# Mutating a nanobody against an archaeal AsnC/Lrp ligand-binding domain

The target was an archaeal protein containing the ligand-binding domain of an AsnC/Lrp transcription regulator. The site comprised a helical surface, an adjacent strand and the loop joining them.

Target sequence: MEEMGTIRGYTIREGGVGLTALIRIKVSPGAEIGTFAGEVTGWEGVEILYEVSGEADLIALVHVDDTMALRALLDRMWMAAPTEIASTTTELVLEQY

Starting nanobody sequence: QVQLVESGGGLVQAGGSLRLSCAASGSISSLYLMGWYRQAPGKQRELVAVILSSGRTKYADSVEGRSTISSDNAKNTVYLQLSSLKPEDTAVYYCNAKSRIGWEFSPEDNYWGQGTQVTVSS

The predicted pose of the binder on its target:
Amino acid sequence: MEEMGTIRGYTIREGGVGLTALIRIKVSPGAEIGTFAGEVTGWEGVEILYEVSGEADLIALVHVDDTMALRALLDRMWMAAPTEIASTTTELVLEQY
Amino acid sequence: QVQLVESGGGLVQAGGSLRLSCAASGSISSLYLMGWYRQAPGKQRELVAVILSSGRTKYADSVEGRSTISSDNAKNTVYLQLSSLKPEDTAVYYCNAKSRIGWEFSPEDNYWGQGTQVTVSS
């Protein structure tokens, strides 16, 4: 079975977005993140960026074609703010109700 | 864990050049984002340049056009070539490395060298 196949061996998804993920971002103490946040919200694949309370400081909801595109997006985040970001945790969305 | 050792700093006249080296040792297979930062007396530490394991680079505006970051994977070493040096480039230069496991970057996977002094005289 092909990775994207579902029925009768092969099913090809036309023009579909393959993955949805939540990227949880902690920022370094005292870091200024306004510039980073303004940039990220304009990137293709980023639906919205939330500033939240709790263990993470920001959560990005993203839609990308595949795991390579997800990695490239994470690379881009870290290159944009290598001193301001302390850590990231990525969760793939398996289902939306 | 990862140890980072910087070298190549020193005293140089304005207009001169230096090549800084950062040799990495230890558990280096997961190193992903490496870079150089500097801190001048009385100032906050600032980014100079970063390089991804893929070879992609980013430079601070203050050194763009006057610096080149590169890597030699055979020696596990990252270089910063500085040219057209100015007195305002005087600082302690620090190597930084971050590792990644899967999709995650963690604060404990963030490594710093002890720094190398660069002094540019007029």

All structures and binding effects described here were computed, and none was measured. Residues were numbered sequentially along each chain, without an antibody numbering scheme. All mutations were in the nanobody, and each design was built on and compared with the best so far, called the reference.

## Design 1: Tyr32Phe + Arg56Ser + Trp103Phe

Tyr32 in CDR1 hydrogen-bonded to target Asp75, and Arg56 in CDR2 grazed target Met79. Trp103 in CDR3 lay against target Thr67, Leu70, Arg71, Leu74 and Thr90.

The variant's predicted grip tightened, and it became the reference. Phe32 packed against target Trp78, while Ser56 still only grazed Met79. Phe103 kept the tryptophan's partners and added a backbone hydrogen bond to Thr90. The smaller ring may have fitted better between helix and strand, although no mutation was tested alone.

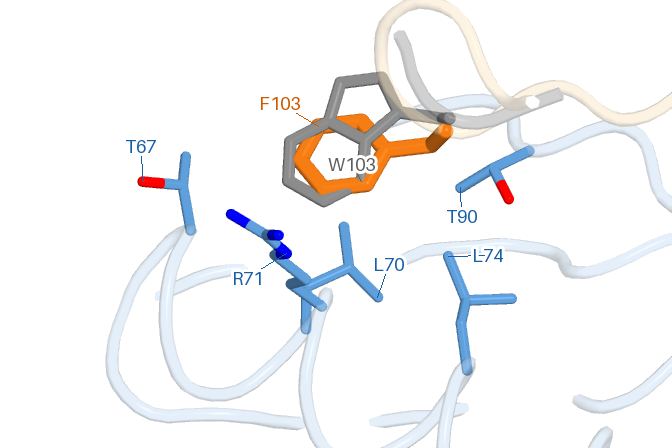
Trp103Phe among target Thr67, Leu70, Arg71, Leu74 and Thr90, with the old side chain gray, the new one orange and target residues blue. The close-ups each come from a single predicted structure, whose polar contacts are dashed; the text counts only contacts that most of the models share.

## Design 2: Met34Val + Arg100Trp + Ile101Thr

Arg100 in CDR3 formed a salt bridge with target Asp75 but sat near the like-charged target Arg71. Met34 and Ile101 had no steady target contact.

The predicted effect on affinity was detrimental. Trp100 packed against target Arg71, Leu74 and Trp78, but Phe103 lost its hold on target Leu74 and Thr90. Val34 and Thr101 made no steady contact, yet could have altered how the loops were supported, so the loss could not be assigned to the tryptophan.

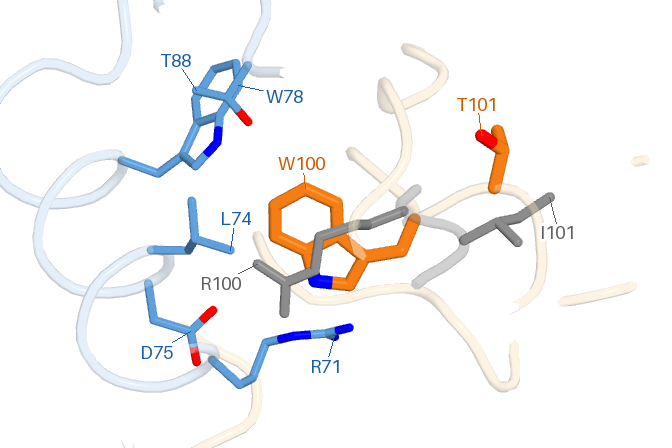
Arg100Trp and Ile101Thr with target Arg71, Leu74, Asp75, Trp78 and Thr88.

## Design 3: Ser56Thr + Lys98Leu

Ser56 brushed target Met79, and Lys98 in CDR3 rested against target Trp78.

This sequence was predicted to bind far more loosely. Thr56 packed against Met79 and Leu98 still met Trp78, so the contacts did not explain the loss. A branched leucine may have been a poor substitute for lysine's long, flexible chain and charge.

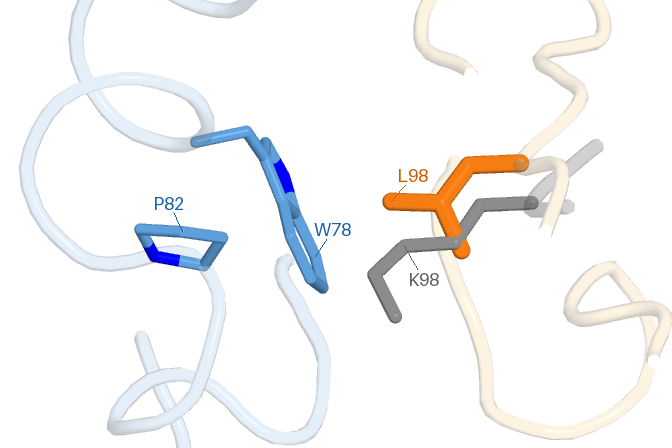
Lys98Leu with target Trp78 and Pro82.

## Design 4: Leu52Arg + Ser56Val + Phe105Ile

Leu52 in CDR2 packed against target Asp75 and Met79, and Ser56 skimmed Met79. Phe105 in CDR3 touched target Trp78 and Ala86, and its backbone hydrogen-bonded to that of target Thr88.

With these mutations, the target was expected to be held more weakly. Arg52 formed no salt bridge with Asp75 and, like Val56, packed against Met79. Ile105 kept Trp78 and the backbone bond but lost Ala86, and nanobody Glu104 lost its bond to target Thr90. Placing an unpaired charge beside a methionine may have been costly.

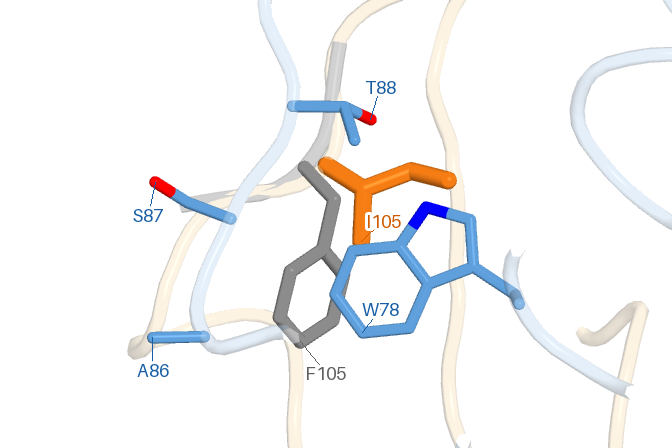
Phe105Ile with target Trp78, Ala86, Ser87 and Thr88.

## Design 5: Phe32Tyr + Leu33Arg + Ser53Gln

Phe32 and Leu33 in CDR1 both leaned on target Trp78, while Ser53 in CDR2 had no steady contact.

The predicted grip loosened sharply, and no reliable binding arrangement emerged. Because the starting nanobody had accommodated Tyr32, suspicion fell more on Arg33, which put a charge at a nonpolar contact.

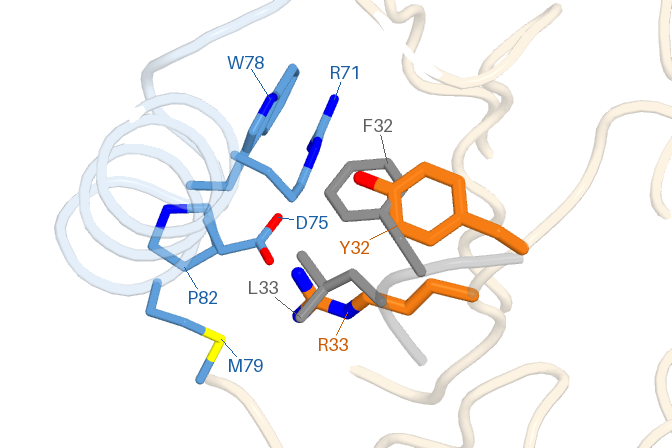
Leu33Arg and Phe32Tyr with target Arg71, Asp75, Trp78, Met79 and Pro82.

## Design 6: Ser56Thr + Lys58Thr + Phe105Arg

Lys58 in CDR2 packed against target Met79, which Ser56 grazed, and hydrogen-bonded to the backbone of target Met79 and Ala80. Phe105 touched target Trp78 and Ala86.

The computed effect on affinity was unfavorable. Thr56 and Thr58 only brushed Met79, the latter apparently too short to replace lysine's bonds. Arg105 packed against target Leu74 and Trp78 and formed a salt bridge with target Asp75, while nanobody Arg100 lost its own. The new ion pair thus seemed merely to replace an existing one.

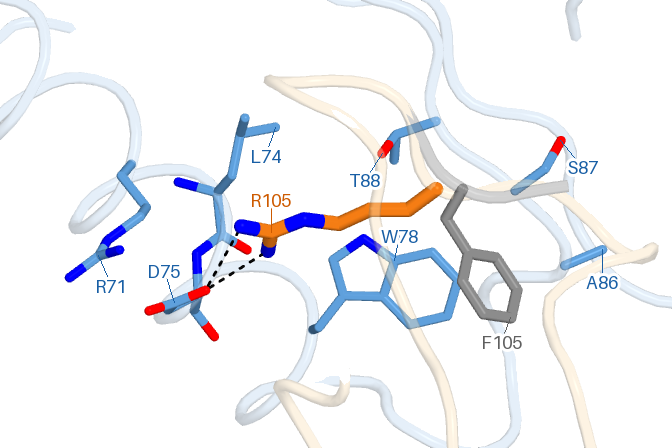
Phe105Arg with target Arg71, Leu74, Asp75, Trp78, Ala86, Ser87 and Thr88.

## Design 7: Ser56Leu + Phe103Gln

Ser56 lay at the edge of target Met79, and Phe103 occupied the patch spanning target Thr67, Leu70, Arg71, Leu74 and Thr90.

The sequence was modelled as binding more loosely. Leu56 gained no contact. Gln103 kept Leu70, Leu74 and Thr90 but lost Thr67, Arg71 and the backbone bond to Thr90. A narrow polar chain probably covered this leucine-lined patch less well than a ring.

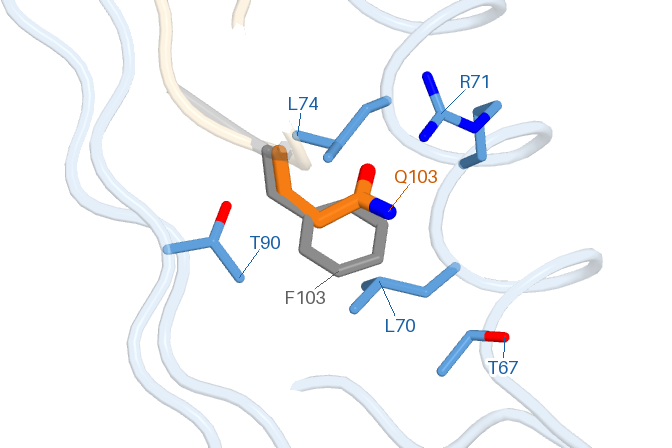
Phe103Gln with target Thr67, Leu70, Arg71, Leu74 and Thr90.

## Design 8: Leu33Arg + Ser56Gly + Arg100Met

Leu33 packed against target Trp78, Ser56 grazed target Met79, and Arg100 paired with target Asp75.

Adopting these mutations was predicted to weaken the hold greatly, and the complex could not be modelled with confidence. The result echoed design 5, which also carried Arg33, strengthening the inference that arginine was unsuitable there. Gly56 and Met100 could also have contributed.

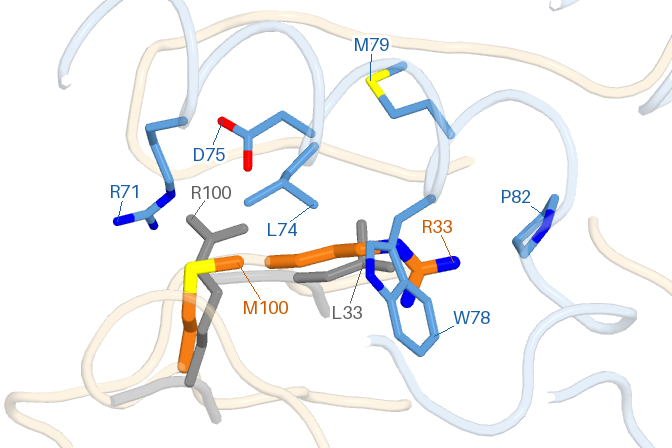
Arg100Met and Leu33Arg with target Arg71, Leu74, Asp75, Trp78, Met79 and Pro82.

## Design 9: Ser56Tyr + Arg100Ile + Phe103Ser

Ser56 brushed target Met79, Arg100 bridged to target Asp75, and Phe103 covered the patch around target Leu70 and Leu74.

The computed grip became far looser, with no dependable placement of the nanobody. Serine would have left much of the nonpolar patch uncovered, and isoleucine could not pair with Asp75, but neither effect was separable from that of Tyr56.

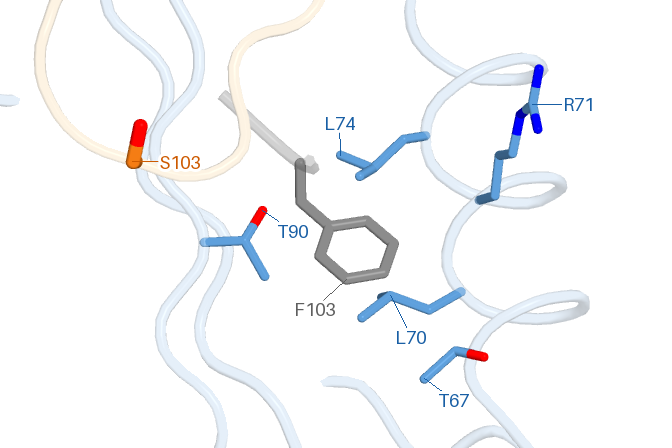
Phe103Ser with target Thr67, Leu70, Arg71, Leu74 and Thr90, the variant overlaid on the reference's pose.

## Design 10: Ser53Asn + Ser56Thr + Phe105Ile

Ser53 had no steady contact, Ser56 skimmed target Met79, and Phe105 touched target Trp78 and Ala86.

Essentially no effect on affinity was expected, and the reference was retained. Asn53 grazed target Asp75 and Thr56 packed against Met79. Ile105 lost Ala86 but kept Trp78 and the backbone bond to target Thr88. Thr56 and Ile105 therefore seemed tolerable, pointing to Leu98 in design 3 and to Arg52 or Val56 in design 4.

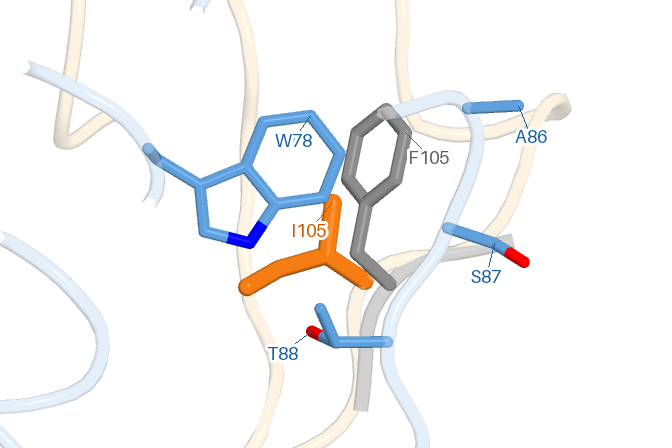
Phe105Ile with target Trp78, Ala86, Ser87 and Thr88.

## Design 11: Lys58Phe + Phe103Tyr

Lys58 hydrogen-bonded to the backbone of target Met79 and Ala80, and Phe103 sat against target Leu70, Leu74 and their neighbors.

This sequence was predicted to bind much more loosely and yielded no trustworthy complex. Phe58 could not donate lysine's hydrogen bonds, and Tyr103 would have brought a hydroxyl into a largely nonpolar patch. Either could have been responsible.

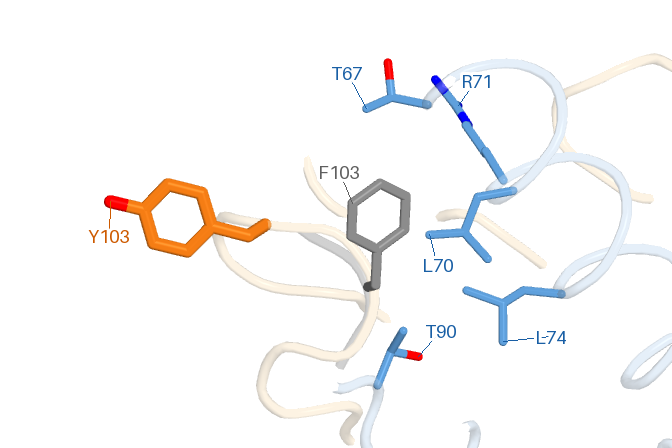
Phe103Tyr with target Thr67, Leu70, Arg71, Leu74 and Thr90, the variant overlaid on the reference's pose.

## Design 12: Leu52Tyr + Ser56Gly

Leu52 rested on target Asp75 and Met79, with Ser56 lightly touching Met79.

With this pair, the target was expected to be held far more weakly. The nanobody docked differently, with Tyr52 hydrogen-bonded to Asp75 and Gly56 out of steady contact. The ring may have been too bulky for the original arrangement.

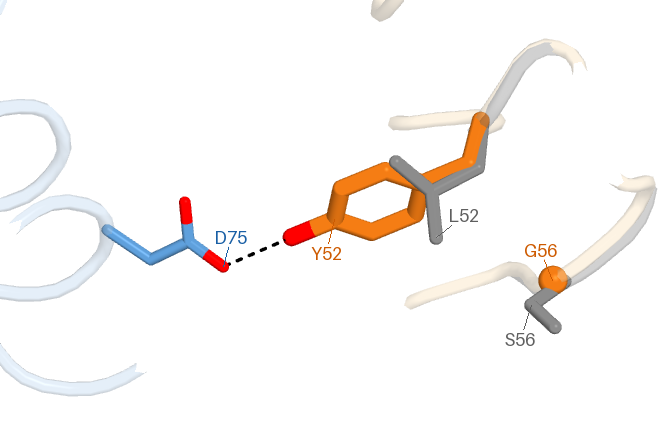
Leu52Tyr and Ser56Gly with target Asp75, the reference nanobody overlaid on the new pose.

## Design 13: Leu52Thr + Ser56Leu + Phe105Tyr

Leu52 touched target Asp75 and Met79, Ser56 grazed Met79, and Phe105 packed against target Trp78 and Ala86.

The modelled grip loosened. Thr52 kept only Met79, which Leu56 also contacted. Tyr105 retained Trp78, exchanged Ala86 for target Leu74 and hydrogen-bonded to Asp75. The contacts offered no clear cause, though, as in design 6, linking position 105 to Asp75 brought no net benefit.

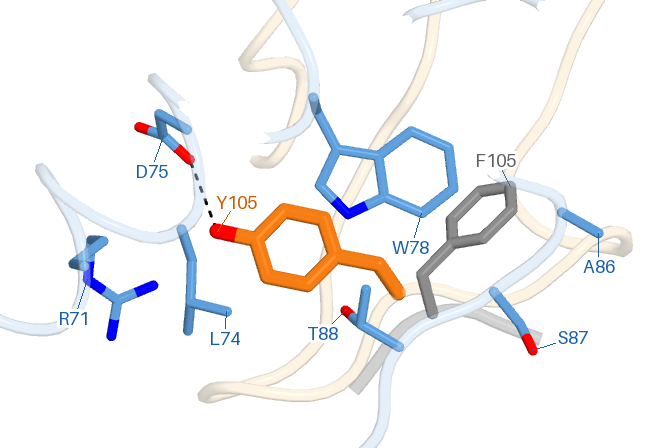
Phe105Tyr with target Arg71, Leu74, Asp75, Trp78, Ala86, Ser87 and Thr88.

## Design 14: Leu52Thr + Lys58Arg + Ser106Thr

Leu52 packed against target Asp75 and Met79, and Lys58 bonded to the backbone of target Met79 and Ala80. Ser106 in CDR3 had no steady contact.

The predicted effect on affinity was detrimental. Arg58 preserved both bonds and added packing against Ala80, Thr52 kept only Met79, and Thr106 grazed target Thr88. Nanobody Val50 lost its contact with Met79, hinting at poorer CDR2 packing. Thr52, shared with design 13, was a possible cause.

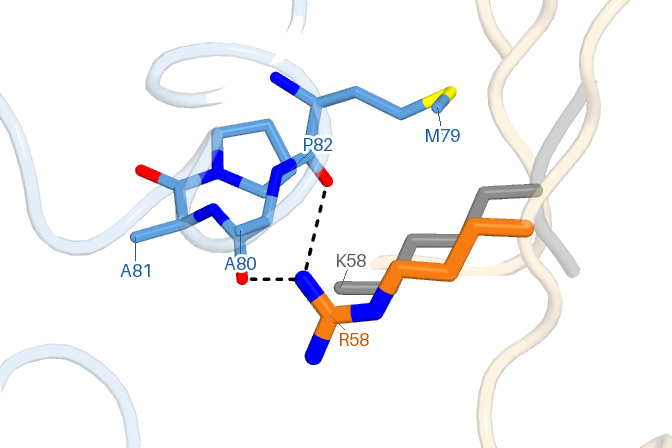
Lys58Arg with target Met79, Ala80, Ala81 and Pro82.

## Design 15: Glu104Tyr + Phe105Leu + Ser106Leu

Glu104 in CDR3 hydrogen-bonded to target Thr89 and the backbone of target Thr90. Phe105 touched target Trp78 and Ala86 and paired with the backbone of target Thr88, while Ser106 lacked a steady contact.

The sequence was computed to bind more loosely. Tyr104 packed against Thr90 without those bonds, Leu105 only brushed Thr89 and Thr90, and Leu106 grazed Thr88. Losing both the strand pairing and the Trp78 contact probably accounted for the decline.

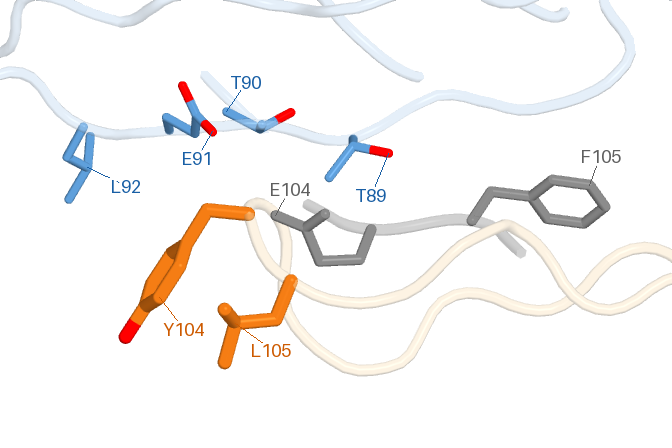
Phe105Leu and Glu104Tyr with target Thr89, Thr90, Glu91 and Leu92, the reference nanobody overlaid on the new pose.

## Design 16: Leu33Met + Glu104Asp

Leu33 leaned on target Trp78. Glu104 packed against and hydrogen-bonded to target Thr89, and also bonded to the backbone of target Thr90.

With these mutations, the target was predicted to be held more tightly, and this design became the reference. Met33 kept Trp78, and Asp104 kept the Thr89 packing and Thr90 bond but lost the Thr89 bond. No new contact explained the gain. Methionine may have conformed better to the ring, or the shorter acid may have sacrificed less flexibility on binding.

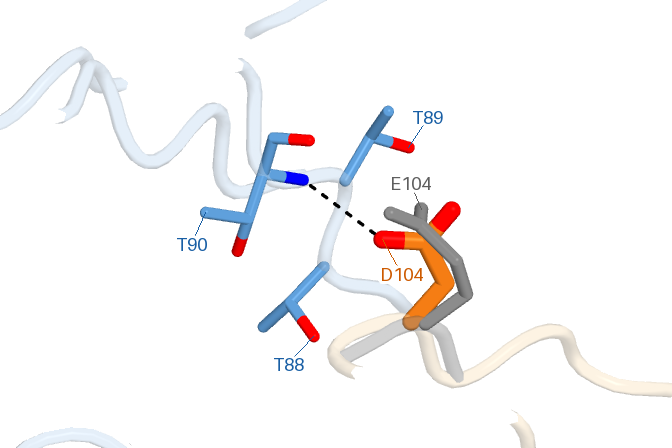
Glu104Asp with target Thr88, Thr89 and Thr90.

## Design 17: Leu52Ser + Phe105Glu

Leu52 touched target Asp75 and Met79. Phe105 packed against target Trp78 and Ala86 and made backbone hydrogen bonds with target Thr88.

The predicted grip loosened greatly. Ser52 kept only Met79, and nanobody Lys58 lost its bond to that residue's backbone. Glu105 hydrogen-bonded to Trp78 and Thr88 but lost Ala86 and lay close to Asp75. Repulsion between the two acids was a likely cause.

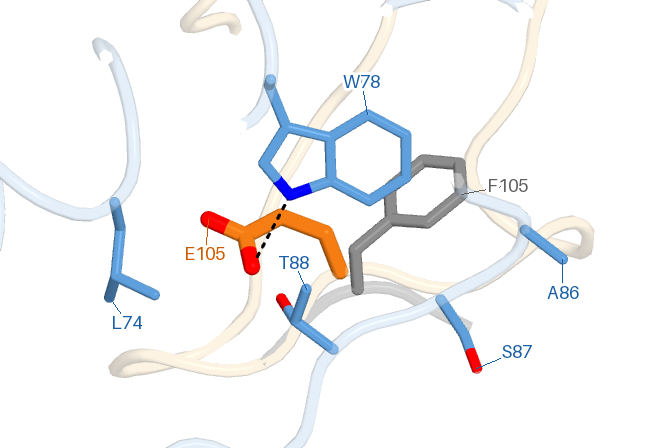
Phe105Glu with target Leu74, Trp78, Ala86, Ser87 and Thr88.

## Design 18: Ser56Gln + Lys98Gln + Phe103Asn

Ser56 skimmed target Met79, Lys98 rested on target Trp78, and Phe103 filled the patch around target Leu70 and Leu74.

The computed effect on affinity was strongly detrimental, and no credible binding arrangement was found. This agreed with earlier losses on replacing Lys98 or making position 103 polar, without distinguishing between them.

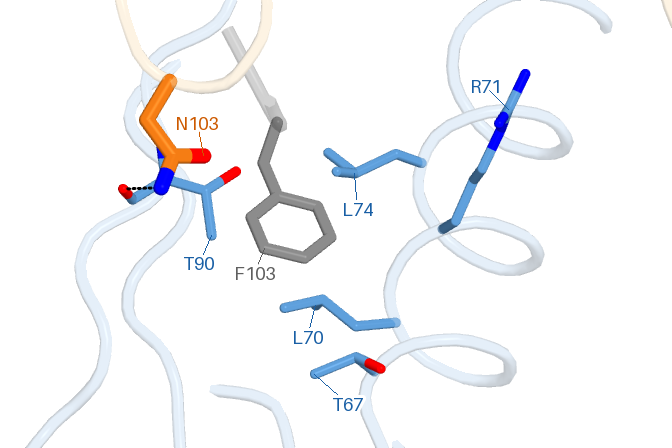
Phe103Asn with target Thr67, Leu70, Arg71, Leu74 and Thr90.

## Design 19: Leu52Ser + Arg100Trp + Asp109Asn

Leu52 packed against target Asp75 and Met79. Arg100 paired with Asp75 beside target Arg71, and Asp109 in CDR3 had no steady contact.

This sequence was predicted to bind more tightly and became the reference. Ser52 kept Met79, Asn109 made no steady contact, and Lys58 again lost its Met79 bond. Trp100 packed against target Arg71, Leu74 and Trp78 and hydrogen-bonded to Asp75, plausibly relieving charge repulsion while retaining a polar link. Unlike in design 2, that bond formed and Phe103 kept its contacts, so the tryptophan's value seemed to depend on context. Ser52's presence here also implicated Glu105 in design 17.

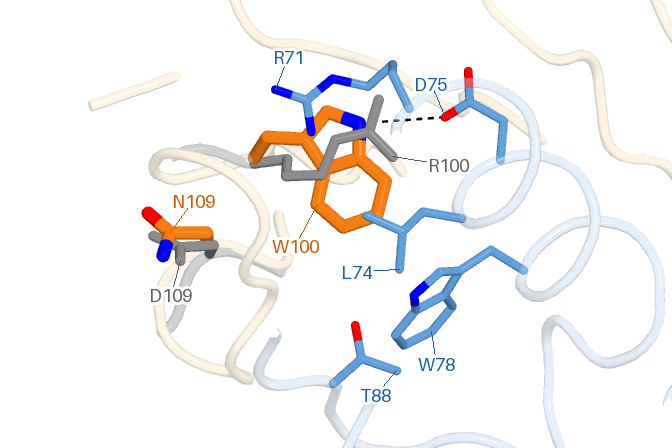
Arg100Trp and Asp109Asn with target Arg71, Leu74, Asp75, Trp78 and Thr88.

## The final nanobody

Design 19 was the best overall, with a confidently modelled interface and far better predicted binding than the start. It carried Tyr32Phe + Leu33Met + Leu52Ser + Arg56Ser + Arg100Trp + Trp103Phe + Glu104Asp + Asp109Asn.

Final nanobody sequence: QVQLVESGGGLVQAGGSLRLSCAASGSISSLFMMGWYRQAPGKQRELVAVISSSGSTKYADSVEGRSTISSDNAKNTVYLQLSSLKPEDTAVYYCNAKSWIGFDFSPENNYWGQGTQVTVSS

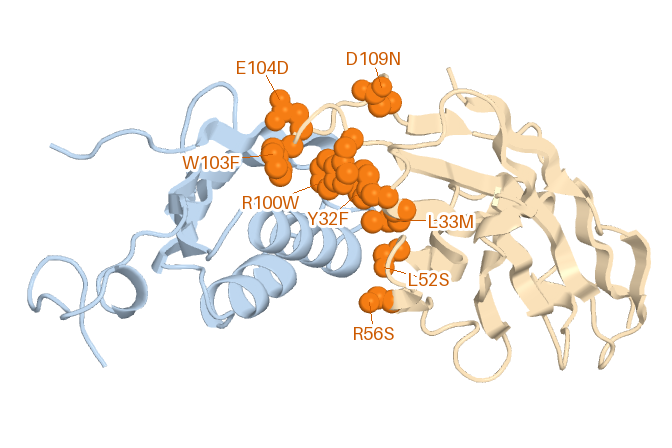
The final complex, with the target pale blue, the nanobody pale orange and side chains that differ from the start as orange spheres.

## What the target asked of a binder

The predictions favored surrounding target Trp78 with nonpolar surface, supplied by nanobody Phe32, Met33, Trp100, Phe105 and the long chain of Lys98. They preferred phenylalanine at position 103, between the target's helix and strand. With Met34 and Ile101 intact, they accepted a tryptophan at 100 that both covered the helix and bonded to target Asp75.

Along the target's strand, they favored a short acid at 104 bonding to Thr90, and a nonpolar residue at 105 preserving backbone pairing with Thr88. Around target Met79 to Thr83, the modelled interface relied on packing by nanobody Tyr37, Val50 and Ser52, and on Lys58 reaching the backbone of target Ala80.

The predictions disfavored arginine at 33, arginine or tyrosine at 52, polar residues at 103, charges at 105, and replacement of Lys58 or Lys98. Because every design combined mutations, these preferences remained inferences.